The starting design is a 124-residue nanobody directed at a cyclase from Candidatus Aerophobetes bacterium Ae_b3b.

Target sequence: MTRIEDSVDINVAPEKVSQYLWNASNLPNHLPISDIEMLEESKEVVKFRHKITAAGRTMNVVCEMRQPELNRKIAFKTVEGMRVEGTWLLEPTKKGTKLTAVIEYTPPGWIFGPILDKLKIKKEMGRMYTESLQKLKKTLEWKIARSLKE

Starting binder: QVQLQESGGGLVQPGGSLRLSCAASGFKFSNYPMSWVRQAPGEGREWVSGISALGSFTDYADSVKGRFTIARDNVKNTLYLLMDSLKSDDTAVYYCAKSDFFIGDLRSSDFDSWGQGTQVTVSS

Modelled complex:
């Protein structure tokens, strides 16, 4: 599996960051995925289906999220479709949270061709998750700032 | 584009019953936990009840437990609150509410969308 790691500082408490990330319906707001369909839910695990588009092809993926450490670690993995595993690590800071995304993935064989190779896919995945973390920061900081004014 | 429209409120005597409905559109209703929140005159908003996205679990404020029942129909995109044994303290505007900040704990107070509300008046 190929590994990506990136971090962002968010001026929001870890509990609120965790609460936002645990809600699978928020994923399209910061990741290029769509069509969330909840399949299973409990306080410990959620399972959902979604679509992702890569190299002009749309795939159905089933994903599972767990919290091995409440408000500190959220683990996610695909159980059907493209192989992706990852962890969001939430470290409390003086101003809020340092959020780290650690992602491991195996591109499907059909994605490779004359234009796309393993290095180019890693670069694109890295860009996607860096953008995702920045969108997440902006969204969360905006939502909390609005909540305080109301 | 999120739209929540409450209905079913009215005037009722103590001990009476009401069934509230909330029609949801503009989002995938079945993907979100939902709540009922109420606001009595001159008071802040109070969380009343919540239900998970698939209806797998529910929770209630202590003040309504045993008297109110929350339900959802994910085919009709409708949230319900069945209120029994109503008391004067239940008089309020009732809101259907959606939150992005929801982690297994249905008691979230950070709602980002709600409707115009429906008035419930319990008077002797």
């Amino acid at each position: 599996m190929t590994r990506i790691e990136d971090s962002v500082d968010i001026n929001v408490a870890p509990e609120k960051v965790s609460q936002y990330l645990w809600n699978a319906s928020n994923l399209p707001n910061h990741l290029p995925i769509s069509d969330i369909e909840m399949l299973e839910e409990s306080k410990e695990v959620v399972k959902f289906r979604h679509k992702i588009t890569a190299a002009g092809r749309t795939m159905n993926v089933v994903c599972e999220m767990r919290q091995p450490e409440l408000n500190r670690k959220i683990a996610f993995k695909t159980v059907e479709g493209m192989r992706v595993e990852g962890t969001w690590l939430l470290e409390p800071t003086k101003k809020g949270t340092k959020l780290t995304a650690v992602i491991e993935y195996t591109p499907p064989g059909w994605i490779f061709g004359p234009i796309l190779d393993k290095l180019k896919i890693k670069k694109e995945m890295g860009r996607m998750y860096t953008e995702s973390l920045q969108k997440l920061k902006k969204t969360l900081e905006w939502k909390i700032a609005r909540s305080l004014k109301e | 584009q999120v739209q929540l429209q409450e209905s079913g409120g009215g005037l009722v005597q103590p001990g009476g019953s009401l069934r509230l409905s909330c029609a949801a559109s503009g989002f995938k209703f079945s993907n979100y936990p939902m709540s009922w929140v109420r606001q009595a005159p001159g008071e802040g908003r109070e969380w009343v009840s919540g239900i998970s996205a698939l209806g797998s679990f529910t929770d209630y404020a202590d003040s309504v437990k045993g008297r109110f029942t929350i339900a959802r129909d994910n085919v009709k995109n409708t949230l319900y609150l069945l209120m029994d044994s109503l008391k004067s303290d239940d008089t309020a505007v009732y809101y259907c509410a959606k939150s992005d900040f929801f982690i297994g704990d249905l008691r979230s107070s950070d709602f980002d969308s709600w409707g115009q509300g429906t008035q419930v008046t319990v008077s002797s």

All structures and binding effects here are computed rather than measured. Numbering runs sequentially along each chain, and residues belong to the binder unless marked as the target's.

CDR1 rests against target Ser25, Ile36 and Met38. In CDR2, residues 52 to 56 surround target Glu41 with hydrogen bonds. CDR3 lays Phe101 against the target's helices, while Asp100 and Asp112 pair with target Lys143, and Asp110 with target Lys16.

## Variant 1

Lys28 grazes target Ile36 and Glu37, Ile103 lies against target Gln19, Trp22 and Gln67, and Asp105 has no steady partner. Would you expect Lys28Thr, Ile103Val and Asp105Asn to help engagement?

Prediction: No, they should hinder it. The model finds no reliable pose, so contacts cannot explain the loss.

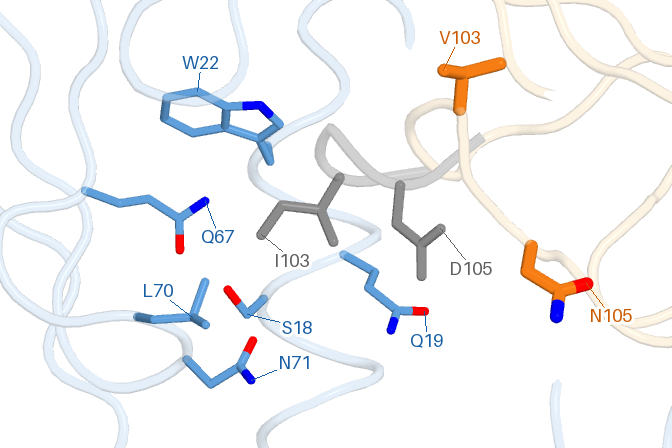
Ile103Val and Asp105Asn overlaid on the earlier pose near target Gln19, Trp22 and Gln67, with old side chains gray, new ones orange and target residues blue. The close-ups each come from a single predicted structure, whose polar contacts are dashed; a bond that most other predictions lack is treated as absent in the text.

## Variant 2

Leu54 lies along the target strand from Met38 to Glu41, and Ile103 touches target Trp22 and its neighbours. Can you tell me whether Leu54Asn with Ile103Phe damages the interface?

Prediction: Yes, binding likely suffers greatly. No convincing pose emerges. Polar asparagine may cover the strand poorly, though the bulkier phenylalanine could also be responsible.

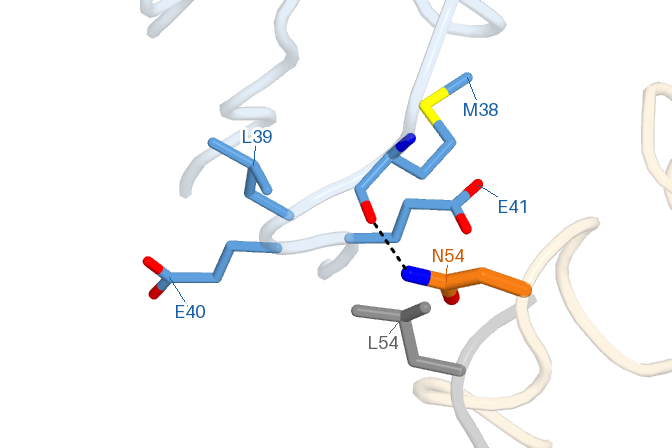
Leu54Asn beside target Met38, Leu39, Glu40 and Glu41.

## Variant 3

Ser52 and the Ala53 backbone both hydrogen-bond to target Glu41. Would a variant with Ser52Asn and Ala53Ser bind less well than the running best?

Prediction: Yes, less well. Ser53 keeps the backbone bond, but Asn52 bonds to the backbone of target Glu41, and Ser56 loses its bonds to that residue. The larger side chains may distort the loop around the glutamate.

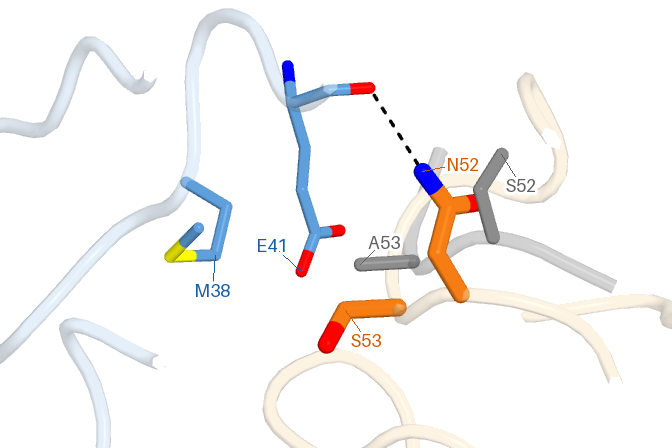
Ser52Asn and Ala53Ser beside target Met38 and Glu41.

## Variant 4

Pro33 has no steady partner, Phe102 brushes target Gln19, Trp22 and Asn23, and Asp110 pairs with target Lys16. Good or bad for binding: Pro33Tyr, Phe102Tyr and Asp110Glu?

Prediction: Good, and all three carry forward. Tyr33 meets target Asn23 and Tyr102 settles against target Gln19, while Ile103 leaves it and Glu110 makes no salt bridge. Added aromatic contact may outweigh those losses.

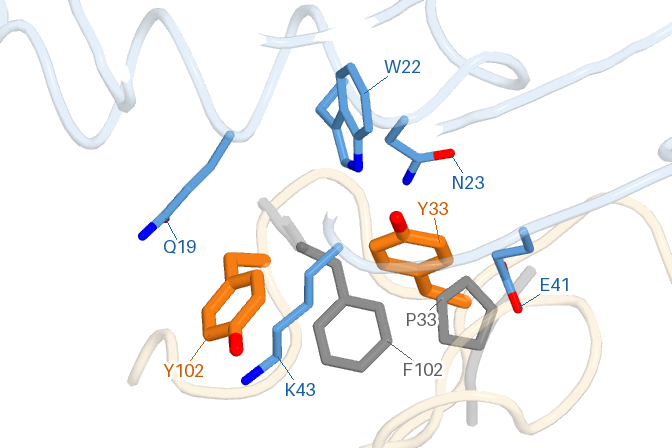
Phe102Tyr and Pro33Tyr near target Gln19, Trp22 and Asn23.

## Variant 5

Asn31 bonds to the backbone of target Ile36, Leu54 covers the target strand, and Asp100 engages target Asn26 and Lys143. Weaker or stronger: the binder with Asn31Gly, Leu54Trp and Asp100Pro?

Prediction: Much weaker, with no dependable pose. Proline lacks both aspartate's charge and a backbone NH, but with all three loops altered, the cause is uncertain.

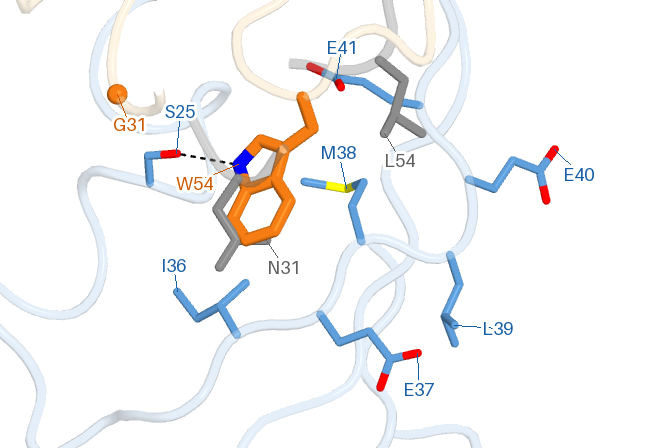
Leu54Trp and Asn31Gly near target Ser25 and Ile36 through Glu41.

## Variant 6

Phe101 nestles among target Lys16, Tyr20, Leu140 and Lys143, while Asp105 makes no lasting contact. Is it correct to say that Phe101Ile with Asp105Tyr outperforms the running best?

Prediction: No, it underperforms. Ile101 retains only target Tyr20, Tyr105 finds no partner, and Tyr102 leaves target Gln19. A branched side chain probably cannot span this patch as a ring does.

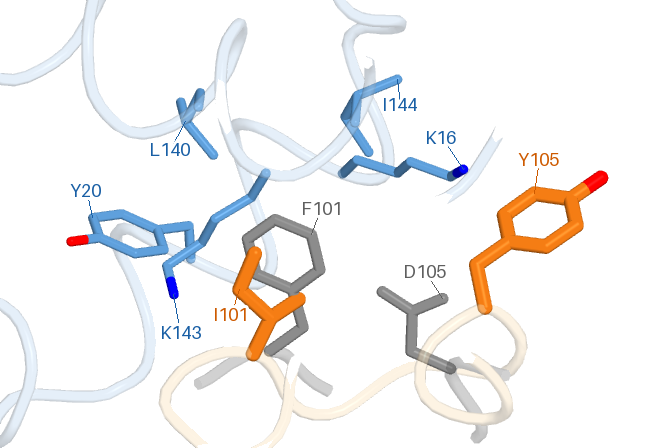
Phe101Ile and Asp105Tyr with target Lys16, Tyr20, Leu140 and Lys143.

## Variant 7

Phe101 occupies that same helical patch, and Ile103 now lacks a steady contact. Would you expect Phe101Tyr and Ile103Gly to help engagement?

Prediction: Yes, they should help, and both are kept. Tyr101 touches target Lys16, Gln19 and Tyr20. Tyr102 bonds backbone to backbone with target Gln19 and replaces Tyr33 against target Asn23, while Asp59 pairs with target Lys43. Glycine, which hardly contacts the target, may let the loop settle, although its effect is not isolated.

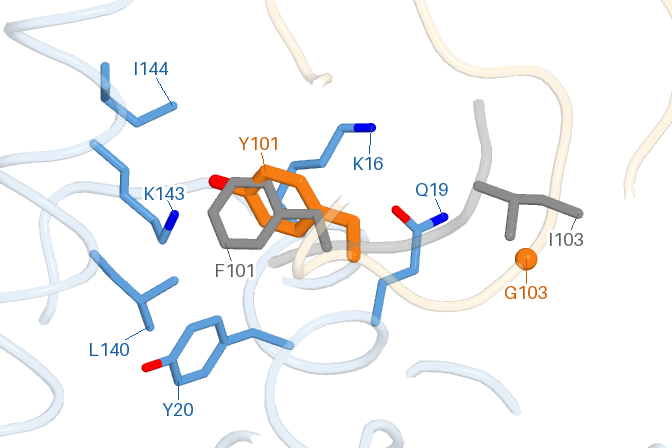
Phe101Tyr and Ile103Gly near target Lys16, Gln19 and Tyr20.

## Variant 8

Asp100 pairs with target Lys143 and bonds through its backbone to target Asn23 and Asn26. Tyr101 rests on target Lys16, Gln19 and Tyr20. Do Asp100Ser and Tyr101Lys damage the interface?

Prediction: Yes, binding likely suffers severely, and no trustworthy pose appears. Removing an acid and adding a positive charge beside the target's lysines is plausibly unfavorable, as is losing the ring.

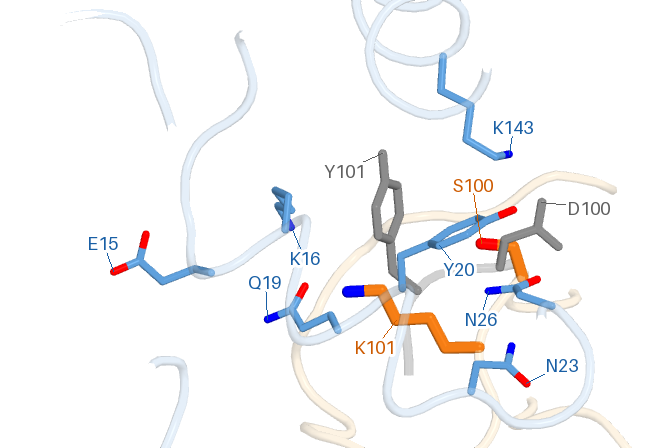
Tyr101Lys and Asp100Ser overlaid on the earlier pose near target Lys16, Tyr20 and Lys143.

## Variant 9

Ser52 hydrogen-bonds to target Glu41, and Ser109 to target Ser147. Would a variant with Ser52Arg and Ser109Asn bind less well than the running best?

Prediction: Yes, far less well. The model cannot place it reliably. Arginine complements glutamate in charge but may be too large here, and Asn109 may also contribute.

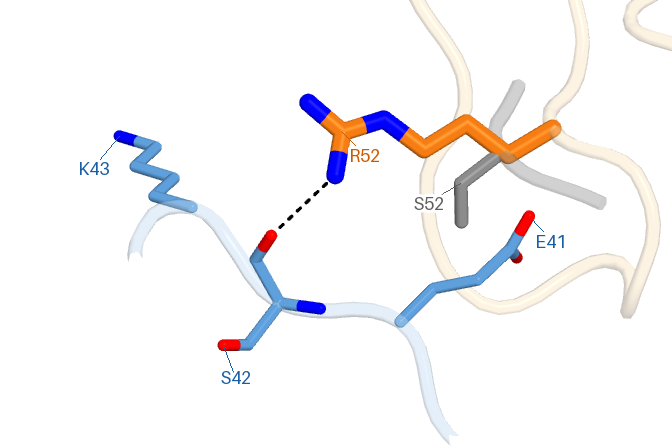
Ser52Arg beside target Glu41, Ser42 and Lys43.

## Variant 10

Ser99 only skims target Asn23, whereas Ser109 bonds to target Ser147 through both backbone and side chain. Good or bad for binding: Ser99Val and Ser109Ala?

Prediction: Very bad, with no settled pose. Losing the hydroxyl at 109 could matter, or valine could crowd the base of CDR3.

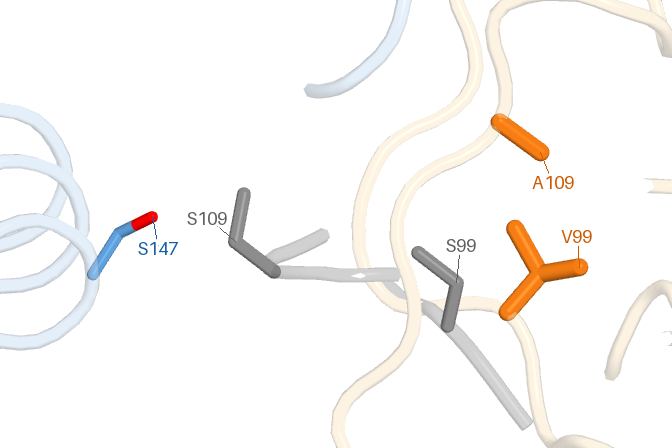
Ser109Ala and Ser99Val overlaid on the earlier pose, with target Ser147.

## Variant 11

Tyr32 leans on target Ser25, and Asp100 forms a salt bridge with target Lys143. Weaker or stronger: the binder with Tyr32Thr and Asp100Tyr?

Prediction: Weaker. Thr32 scarcely reaches target Ser25, and Tyr100 replaces the salt bridge with a hydrogen bond. The binder shifts, losing the backbone bond from Tyr102 to target Gln19. Both the ring at 32 and the charge at 100 may help position it.

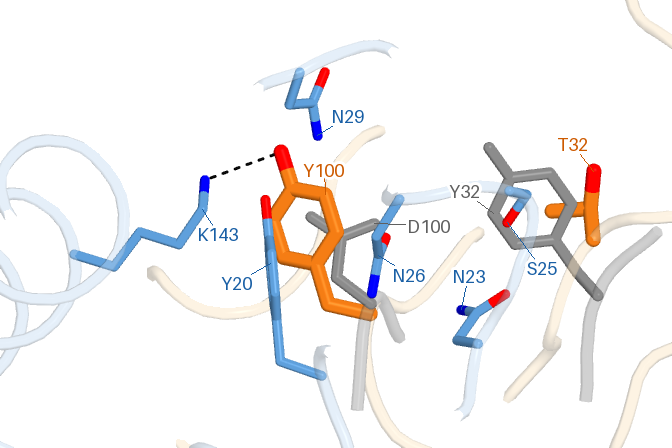
Asp100Tyr and Tyr32Thr near target Tyr20, Ser25 and Lys143.

## Variant 12

Tyr32 contacts target Ser25, and Phe57 lies against target Ser42 and Lys43. Is it correct to say that Tyr32Glu with Phe57Trp outperforms the running best?

Prediction: No, it falls far short. Glu32 hydrogen-bonds to target Ser25 and Trp57 lies against target Glu41 and Ser42, but the binder moves. Asp59 loses target Lys43, and Asp100 its bond to target Asn26. Either substitution might unseat the loops.

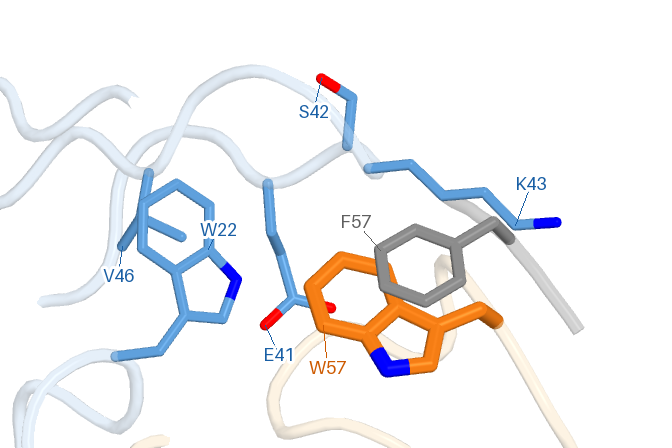
Phe57Trp near target Glu41, Ser42 and Lys43.

## Variant 13

Phe57 touches target Ser42 and Lys43, while Tyr101 touches target Lys16, Gln19 and Tyr20. Would you expect Phe57Ile and Tyr101Phe to help engagement?

Prediction: Yes, they should help, and both join the running best. Ile57 keeps the same partners, although the Asp59 salt bridge goes. The restored Phe101 adds target Leu140 and Lys143, suggesting that a ring without a hydroxyl fits this partly nonpolar patch more fully.

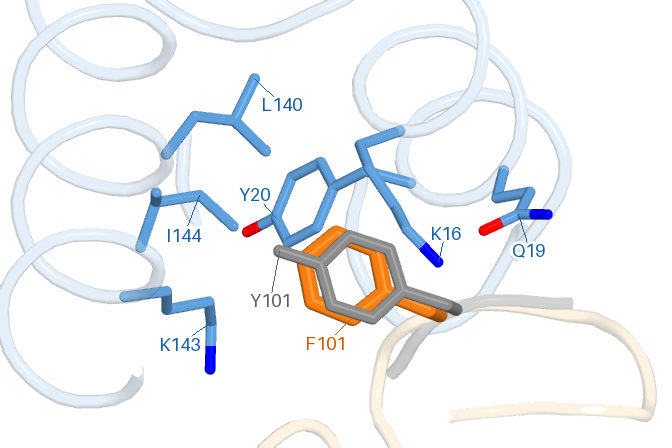
Tyr101Phe among target Lys16, Gln19, Tyr20, Leu140 and Lys143.

## Variant 14

Ser52 bonds to target Glu41, and Glu110 now pairs with target Lys16. Can you tell me whether Ser52Lys with Glu110Tyr damages the interface?

Prediction: Yes, binding likely suffers greatly. Tyr110 touches target Lys16 without a salt bridge. Lys52 reaches the backbone of target Ser42, but Gly55 and Ser56 lose their backbone bonds to target Glu41, possibly through crowding.

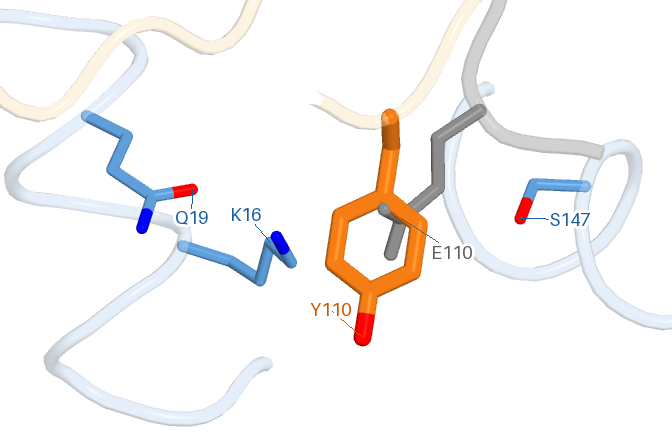
Glu110Tyr near target Lys16, Gln19 and Ser147.

## Variant 15

Lys28 rests against target Glu37, and Ser56 holds target Glu41 through backbone and hydroxyl. Would a variant with Lys28Thr and Ser56Gly bind less well than the running best?

Prediction: Yes, much less well. Thr28 has no steady partner, Gly56 only grazes target Glu41, and Asn31 loses its bond to target Met38. Shortening both side chains probably loosens the hold on this strand.

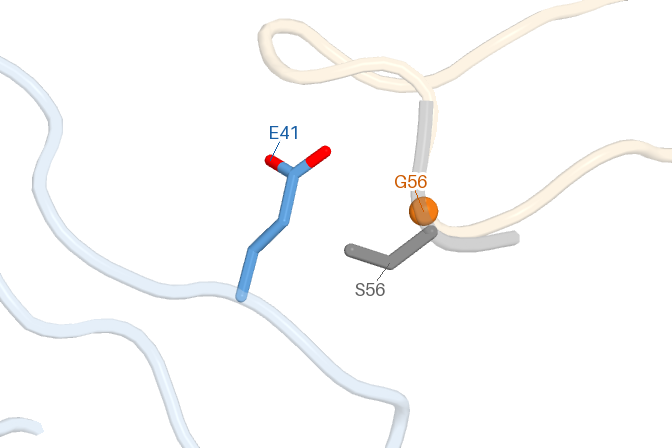
Ser56Gly beside target Glu41.

## Variant 16

Ser52 and Ser56 each offer a hydroxyl to target Glu41. Good or bad for binding: Ser52Gln and Ser56His?

Prediction: Very bad. Gln52 touches target Glu41 without bonding to it, and His56 hardly meets it. Larger polar groups apparently cannot reproduce the serines' geometry.

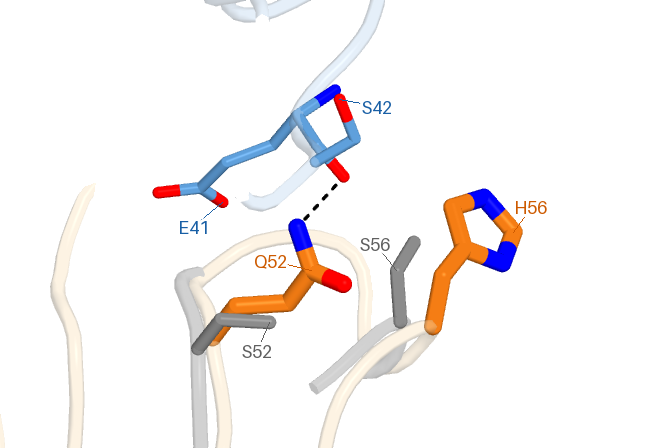
Ser56His and Ser52Gln beside target Glu41 and Ser42.

## What the target wants

The overall best is variant 13, predicted to bind far better than the start. It carries Pro33Tyr, Phe57Ile, Phe102Tyr, Ile103Gly and Asp110Glu.

Final binder: QVQLQESGGGLVQPGGSLRLSCAASGFKFSNYYMSWVRQAPGEGREWVSGISALGSITDYADSVKGRFTIARDNVKNTLYLLMDSLKSDDTAVYYCAKSDFYGGDLRSSEFDSWGQGTQVTVSS

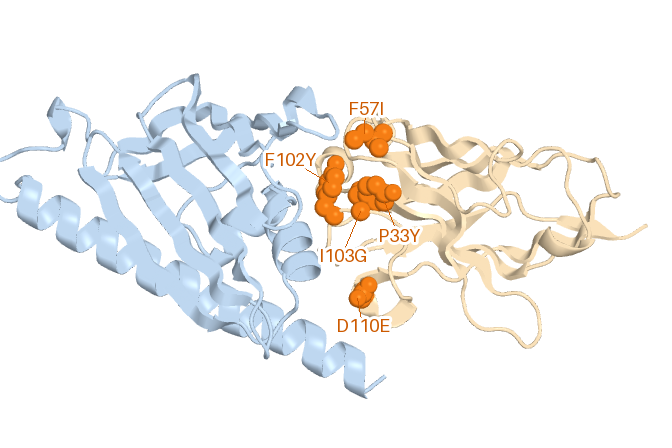
The final complex, with the target pale blue, the binder pale orange and side chains that differ from the start as orange spheres.

Because substitutions came in groups, preferences at single positions are inferences. The predictions favor a compact CDR2 around target Glu41, with serines at 52 and 56, leucine at 54 along the strand, and isoleucine at 57. In CDR1, they favor keeping Lys28, Asn31 and Tyr32.

In CDR3, they favor an aromatic ring at 101, with phenylalanine reaching the most partners, followed by Tyr102 and a flexible Gly103. Acids at 100, 110 and 112 complement target Lys143 and Lys16, while Ser109 bonds to target Ser147.

The predictions argue against enlarging Ser52, even with a complementary charge, replacing Ser56 or Ser109, removing the rings at 32 or 101, and giving up the charge of Asp100.